Editing a nanobody against a DUF3006 domain-containing protein

The surface in question is made mostly of beta strands, with a little loop at its margins, and it mixes hydrophobic side chains with charged and polar ones. It belongs to a DUF3006 domain-containing protein from Bacillota, and the binder is a nanobody (VHH). Nothing here is measured in an experiment: the structures and the effects on binding are all computed predictions.

Target sequence: MMESAVIDRIVDGRIAVLLVGEKQEQFLFPLEDLPKGAKEGSWLLVRIEEKKLLAAKLDEAKLAEAKKRIEAKLDRLRRRGRD

Starting nanobody: QVQLQESGGGLVQAGGSLRLSCAASGRTSSIGFMGWFRKAPGKEREFVAAIALSNDQTYYADSVKGRFAFSRDNAKNTVYLQMNSLKPEDTAVYYCVAFLSRRGSRSSPKDNGYWGQGTQVTVSS

Folding the sequences together gives this model.
Amino acid sequence: MMESAVIDRIVDGRIAVLLVGEKQEQFLFPLEDLPKGAKEGSWLLVRIEEKKLLAAKLDEAKLAEAKKRIEAKLDRLRRRGRD
Amino acid sequence: QVQLQESGGGLVQAGGSLRLSCAASGRTSSIGFMGWFRKAPGKEREFVAAIALSNDQTYYADSVKGRFAFSRDNAKNTVYLQMNSLKPEDTAVYYCVAFLSRRGSRSSPKDNGYWGQGTQVTVSS
Repeated sequence: MMESAVIDRIVDGRIAVLLVGEKQEQFLFPLEDLPKGAKEGSWLLVRIEEKKLLAAKLDEAKLAEAKKRIEAKLDRLRRRGRD
Repeated sequence: QVQLQESGGGLVQAGGSLRLSCAASGRTSSIGFMGWFRKAPGKEREFVAAIALSNDQTYYADSVKGRFAFSRDNAKNTVYLQMNSLKPEDTAVYYCVAFLSRRGSRSSPKDNGYWGQGTQVTVSS
């Protein structure tokens, strides 16, 4: 079962600290075990069993959702700025 | 604020063992994880091992996996790194590090990363 996670920080460029699930439980995994392009603030879908990372991928839906919110905010600012 | 006090370094023959300790004091309830880095002359600082304090998850660098082991006391303020089967390549200054949990702190990792002064480990052949 995949859980939602976010990379909270990357220590010394090597260790990613993930906040996982609704409880925001903290897990440590090597950055090299995470999908290419993962950085601080990246959202992931992960499968963790017995404190081991079994699968990880970027949460493209969350990334796309965030981009749409930013675009909507910019559009509102542009429209209000004309008035 | 967190203070870290390291101990347990020293000189040991190859194949020997040492146990490093790192005692944390101050606002220790805010610590999210603790770990060890090492620095040898002529090399970049290298991650060694870490433990997440919320769930006791441990992680080890490949170079030490199977030889080094974390433990901690019931108070959760002190971590130990048991170093077995030591090699001359393990010679370095070992630094304890603690990073605050964002849930227990308002500051960024840069602002709340705490490092000890280091303890020398020397492994002779």

Residues are numbered sequentially along each chain, with no antibody numbering scheme. Edits are always in the nanobody, and each design is built on the running best and compared with it. At first that is the starting nanobody, which has no reliable predicted placement on the target.

1. F99→M, in CDR3, lowers predicted affinity. A rigid aromatic ring becomes a flexible hydrophobic chain, but neither version docks convincingly, so the drop cannot be traced to a contact. F99 stays.

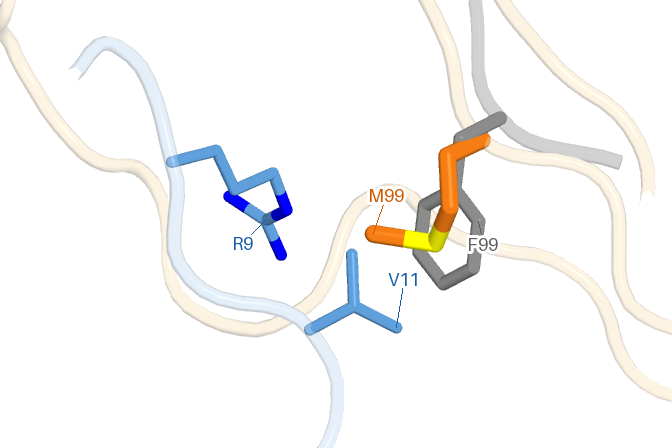
F99→M near target R9 and V11, with the old side chain in gray, the new one in orange and target residues in blue. Dashes in these pictures mark polar contacts in a single prediction; the discussion ignores those that don't recur across predictions.

2. P109→L, also in CDR3, leaves the prediction essentially level. Removing proline generally frees the backbone, yet the nanobody's placement remains uncertain. The edit is not kept.

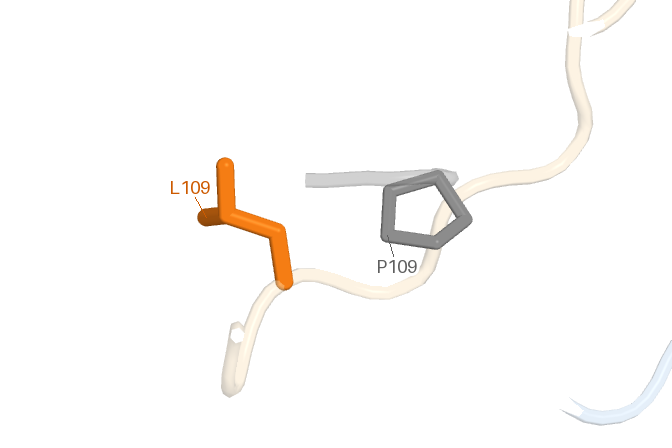
P109→L, with the old binder laid onto the new pose and no target residue close enough to draw.

3. R102→Q underperforms in silico. This CDR3 edit replaces a positive charge with a neutral amide. Without a trustworthy complex, there is no telling what the arginine contributes.

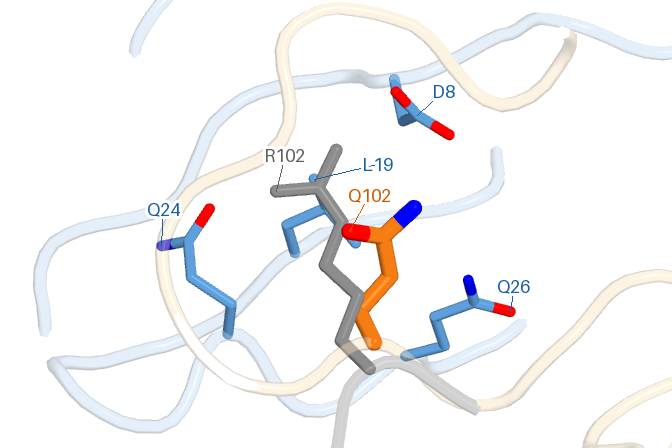
R102→Q near target D8, L19, Q24 and Q26, with the old binder laid onto the new pose.

4. With A52→F + R102→W + R103→D, the modelled interaction gets weaker. CDR2 and CDR3 each gain a large aromatic group, and CDR3 becomes much less positive. The binding mode is still unresolved, and the loss cannot be assigned to any one edit.

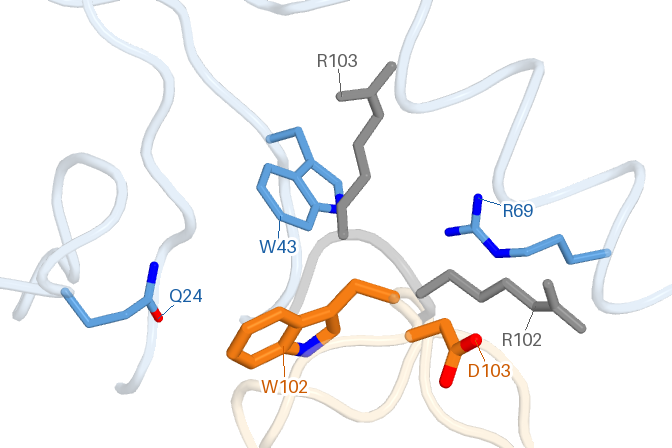
R102→W and R103→D with target Q24, W43 and R69, the old binder laid onto the new pose.

5. S54→Y + N55→W + R103→S comes out behind in the prediction. Small polar residues in CDR2 become bulky rings, while CDR3 loses a charge. The added hydrophobic surface brings no dependable docking, so contacts offer no explanation.

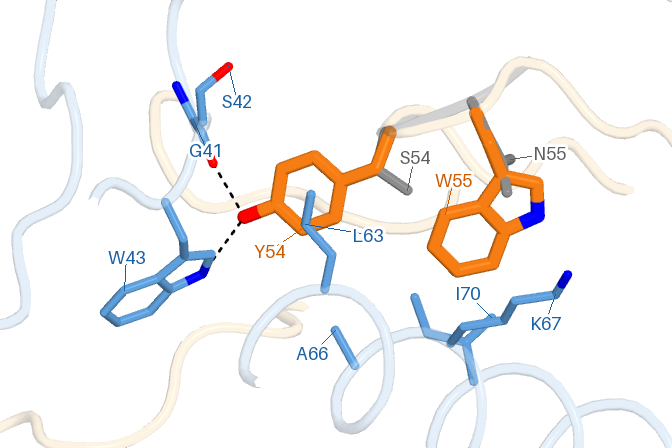
N55→W and S54→Y with target G41, S42, W43, L63, A66, K67 and I70, the old binder laid onto the new pose.

6. For G32→L, in CDR1, predicted affinity is lower. Leucine adds bulk and restricts the backbone where glycine allows unusual angles, but the placement is too uncertain to say whether either matters. The starting nanobody remains the running best.

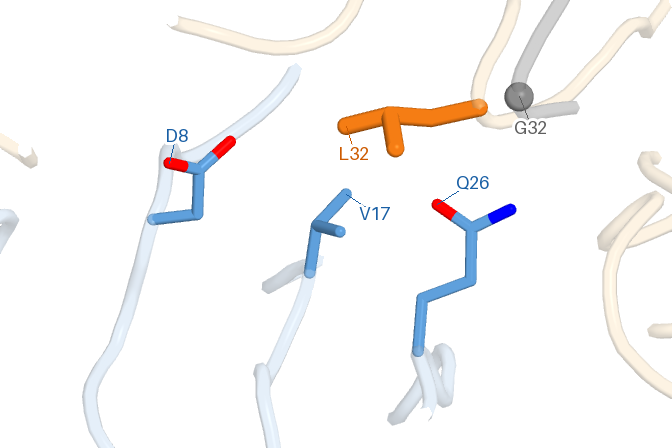
G32→L near target D8, V17 and Q26.

7. Y59→L, in CDR2, outperforms the starting nanobody in silico by a wide margin. A credible complex now appears, with L59 nestled against target I15, L28, F29 and P30. This patch is nonpolar, and a compact, branched hydrocarbon probably fits it better than a long ring tipped with a hydroxyl. The design becomes the running best.

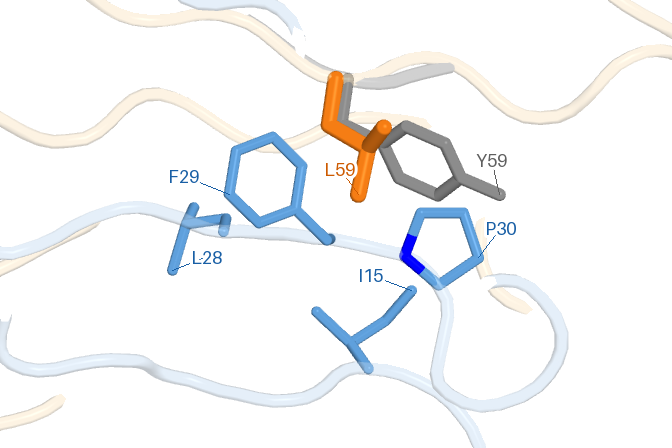
Y59→L with target I15, L28, F29 and P30.

8. G32→K + F33→Y + R102→T makes the modelled interaction weaker. In CDR1, position 32 only grazes target Q26 before and after. F33 lies against target V11, V17 and L28, whereas Y33 keeps V17 and L28, leaves V11, and both touches and hydrogen-bonds to Q26. In CDR3, T102 retains the arginine's faint contact with target D8 and R9 but no longer reaches L19 or Q26. Despite the new hydrogen bond the combination falls short, and the cause is not isolated.

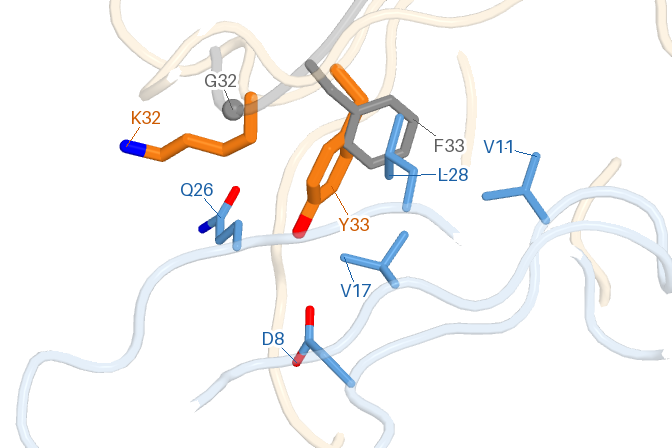
F33→Y and G32→K with target D8, V11, V17, Q26 and L28.

9. M34→V + L59→Y + S101→N falls far behind in the prediction. Position 34, in CDR1, has no lasting target contact in either form. N101 turns a light touch on target Q26 into a hydrogen bond, and the nanobody's F99 picks up target R9. The restored Y59, however, meets only I15 and P30, giving up target L28 and F29. Given design 7, that reversal is the likeliest cause, although the other edits may contribute.

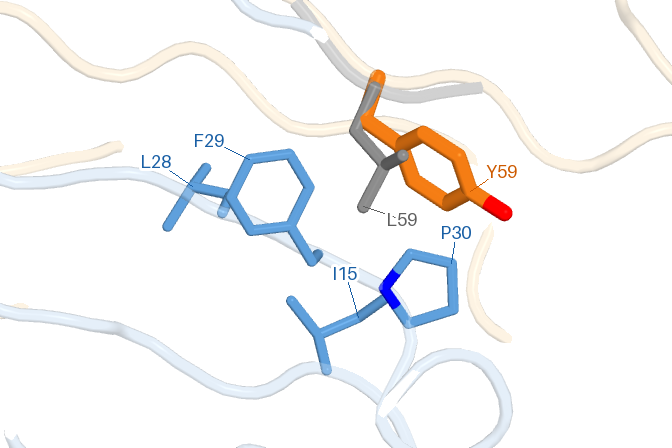
L59→Y with target I15, L28, F29 and P30.

10. Predicted affinity is much lower with N55→F. In CDR2, N55 rests against target E25 and hydrogen-bonds to it and to the backbone of Q26, while its own backbone bonds to target K51. F55 keeps the E25 contact and the K51 bond, but a phenyl ring cannot make the amide's hydrogen bonds. Their loss probably explains the drop, which a new bond from the nanobody's Q57 to the K51 backbone does not offset.

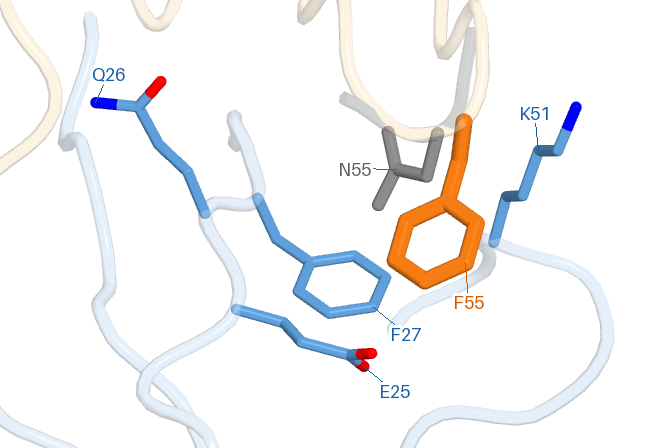
N55→F with target E25, Q26, F27 and K51.

11. S101→D, in CDR3, performs about the same in silico. Serine brushes target Q26, and aspartate brushes both Q26 and R9. An acid near an arginine might look attractive, but no salt bridge forms in the model. The running best keeps S101.

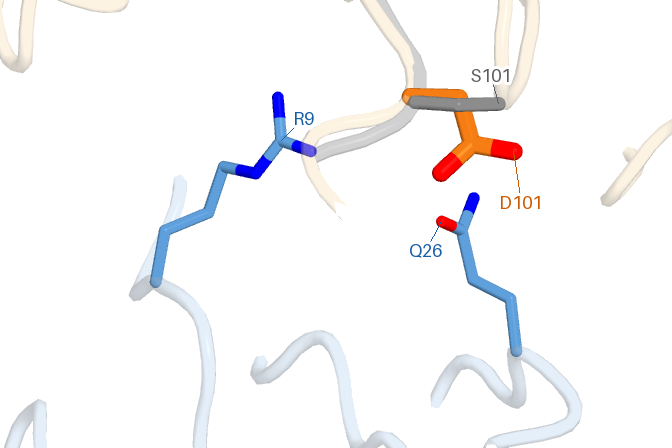
S101→D near target R9 and Q26.

12. Under N55→D + R106→I + D111→K, the modelled interaction gets far weaker. The complex is no longer reliably placed at all. R106 and D111, in CDR3, have no persistent target contact in the running best, whereas N55 bonds to target E25, Q26 and K51. Aspartate lacks the amide's hydrogen-bond donor and would put a negative charge beside E25. That makes it the main suspect, though effects on the CDR3 loop cannot be excluded.

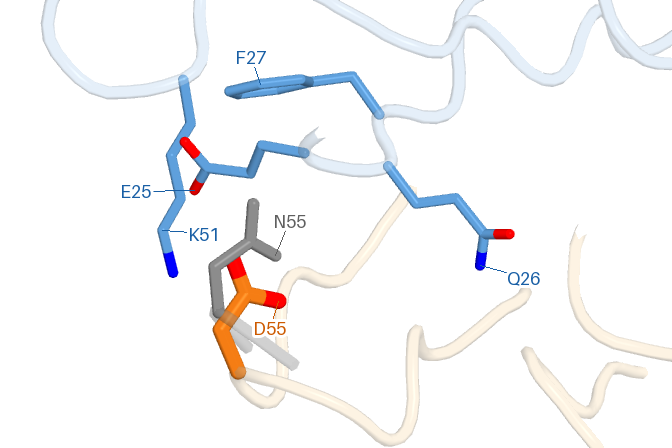
N55→D with target E25, Q26, F27 and K51.

13. A52→V, in CDR2, comes out ahead in the prediction. Alanine touches only target L28, while valine keeps that contact and extends to Q26. The extra methyl groups plausibly fill spare room against the strand. The nanobody's F33 loses contact with target V11, but the net result is a gain, and V52 joins L59 in the running best.

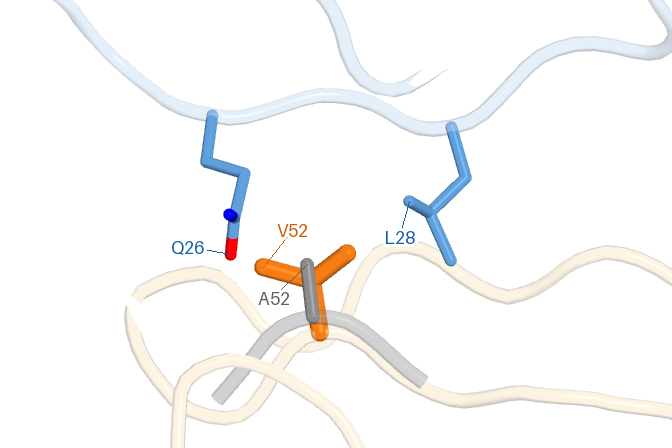
A52→V with target Q26 and L28.

14. With M34→I + F99→Y + S101→H, predicted affinity is higher. I34, like the methionine, makes no sustained target contact, and Y99 sits against target V11 just as F99 does. In the running best, the backbone of S101 now hydrogen-bonds to target R9 and Q26, whereas H101 merely skims R9. These contacts do not explain the gain, and no single edit can take the credit. All three are carried forward.

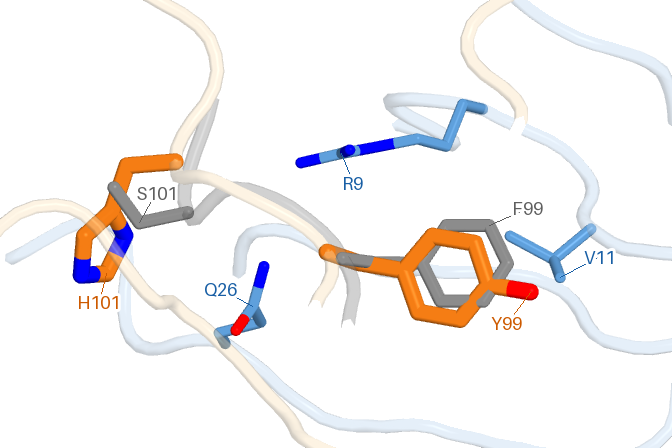
F99→Y and S101→H with target R9, V11 and Q26.

15. N55→T underperforms the running best in silico. Threonine stays against target E25 and keeps the backbone bond to K51, but loses the hydrogen bonds to E25 and the Q26 backbone. The nanobody's L59 also slips off target L28 and F29. New bonds from Q57 to the target's K51 backbone, and from the H101 backbone to target R9 and Q26, do not make up the difference. Being polar seems insufficient here, and the reach and geometry of asparagine's amide probably matter.

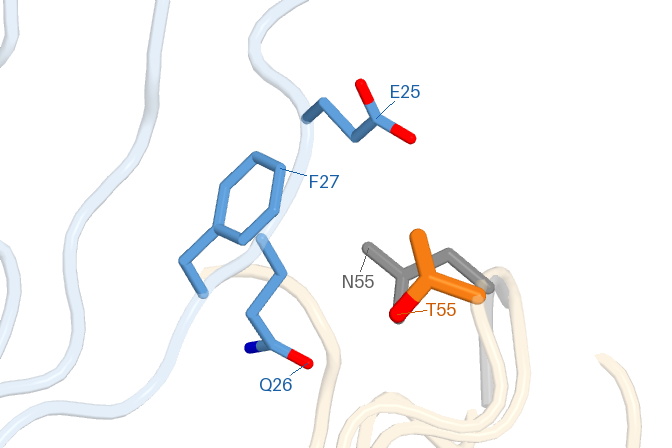
N55→T with target E25, Q26 and F27.

16. Q57→K, in CDR2, sharply weakens the modelled interaction. Q57 lies along target F27, L28 and K51 and hydrogen-bonds to the L28 backbone. K57 keeps F27 and K51, exchanges L28 for F29, and bonds to the K51 backbone instead. The nanobody's V52 also loses target Q26. A neutral amide can both donate and accept hydrogen bonds along a strand, while lysine only donates and brings a positive charge near K51. Either difference could contribute to the loss.

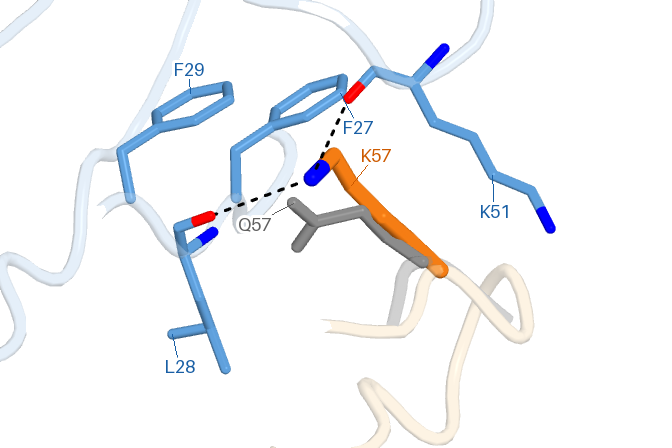
Q57→K with target F27, L28, F29 and K51.

17. F33→V, in CDR1, comes out far behind in the prediction. The phenyl ring spans target V17, Q26 and L28, but valine reaches only L28. The nanobody's L59 also loses target L28 and F29, while Q57 gains a bond to the K51 backbone. Valine is hydrophobic but apparently too small to cover this surface, and the shortfall seems to unsettle the neighboring packing.

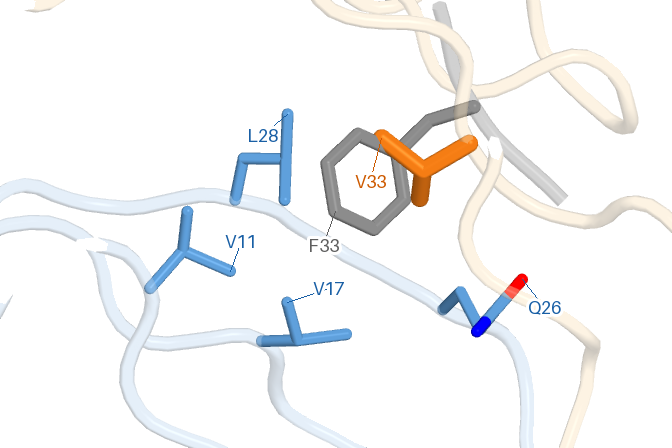
F33→V with target V11, V17, Q26 and L28.

18. G104→D leaves predicted affinity practically unchanged. Neither residue at this CDR3 position stays in contact with the target, which fits the neutral result. The edit is not kept.

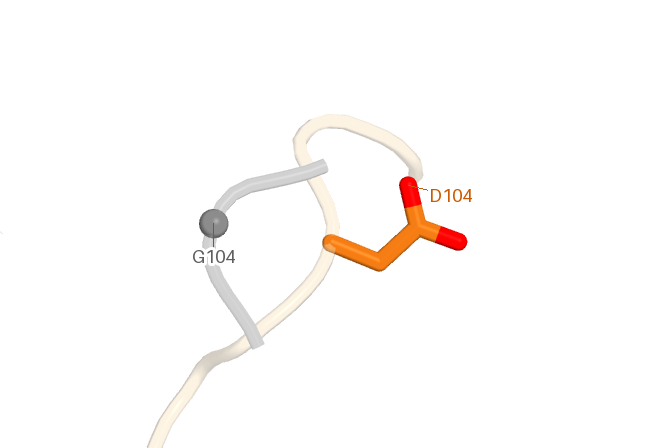
G104→D, with the old binder laid onto the new pose and no target residue close enough to draw.

The overall best is design 14, which differs from the start by M34→I + A52→V + Y59→L + F99→Y + S101→H. It far outperforms the starting nanobody in silico, and its interface is predicted with confidence.

Final nanobody: QVQLQESGGGLVQAGGSLRLSCAASGRTSSIGFIGWFRKAPGKEREFVAAIVLSNDQTLYADSVKGRFAFSRDNAKNTVYLQMNSLKPEDTAVYYCVAYLHRRGSRSSPKDNGYWGQGTQVTVSS

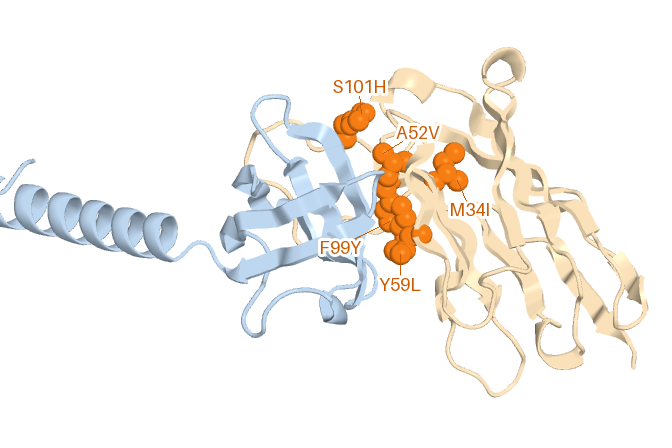
The whole final complex, with the target in pale blue, the binder in pale orange and side chains that differ from the start as orange spheres.

For this target, the predictions favor well-fitted hydrophobic cover around its L28. That means leucine at nanobody position 59 against target I15, L28, F29 and P30, a modest branched residue such as valine at 52 against Q26 and L28, and phenylalanine at 33 spanning V17, Q26 and L28. Alongside that patch, they favor neutral amides in CDR2: N55 bonding to target E25 and the Q26 backbone, and Q57 bonding to the L28 backbone.

In CDR3, Y99 rests on target V11, the L100 backbone bonds to R9, and R102 bonds to the D8 backbone. The framework takes part too, with F47 on target I15, F37 on D12 and R45 forming a salt bridge with D12. The framework residues and L100 are never edited, so their importance is untested.

The predictions argue against tyrosine at nanobody position 59, shrinking F33 to valine, lysine at 57, and replacing N55 with phenylalanine, threonine or, less certainly, aspartate. Acidic residues at 101 and 104 bring no predicted benefit. What the models favor most is a snug fit on the target's hydrophobic patch with the amide hydrogen bonds beside it left intact.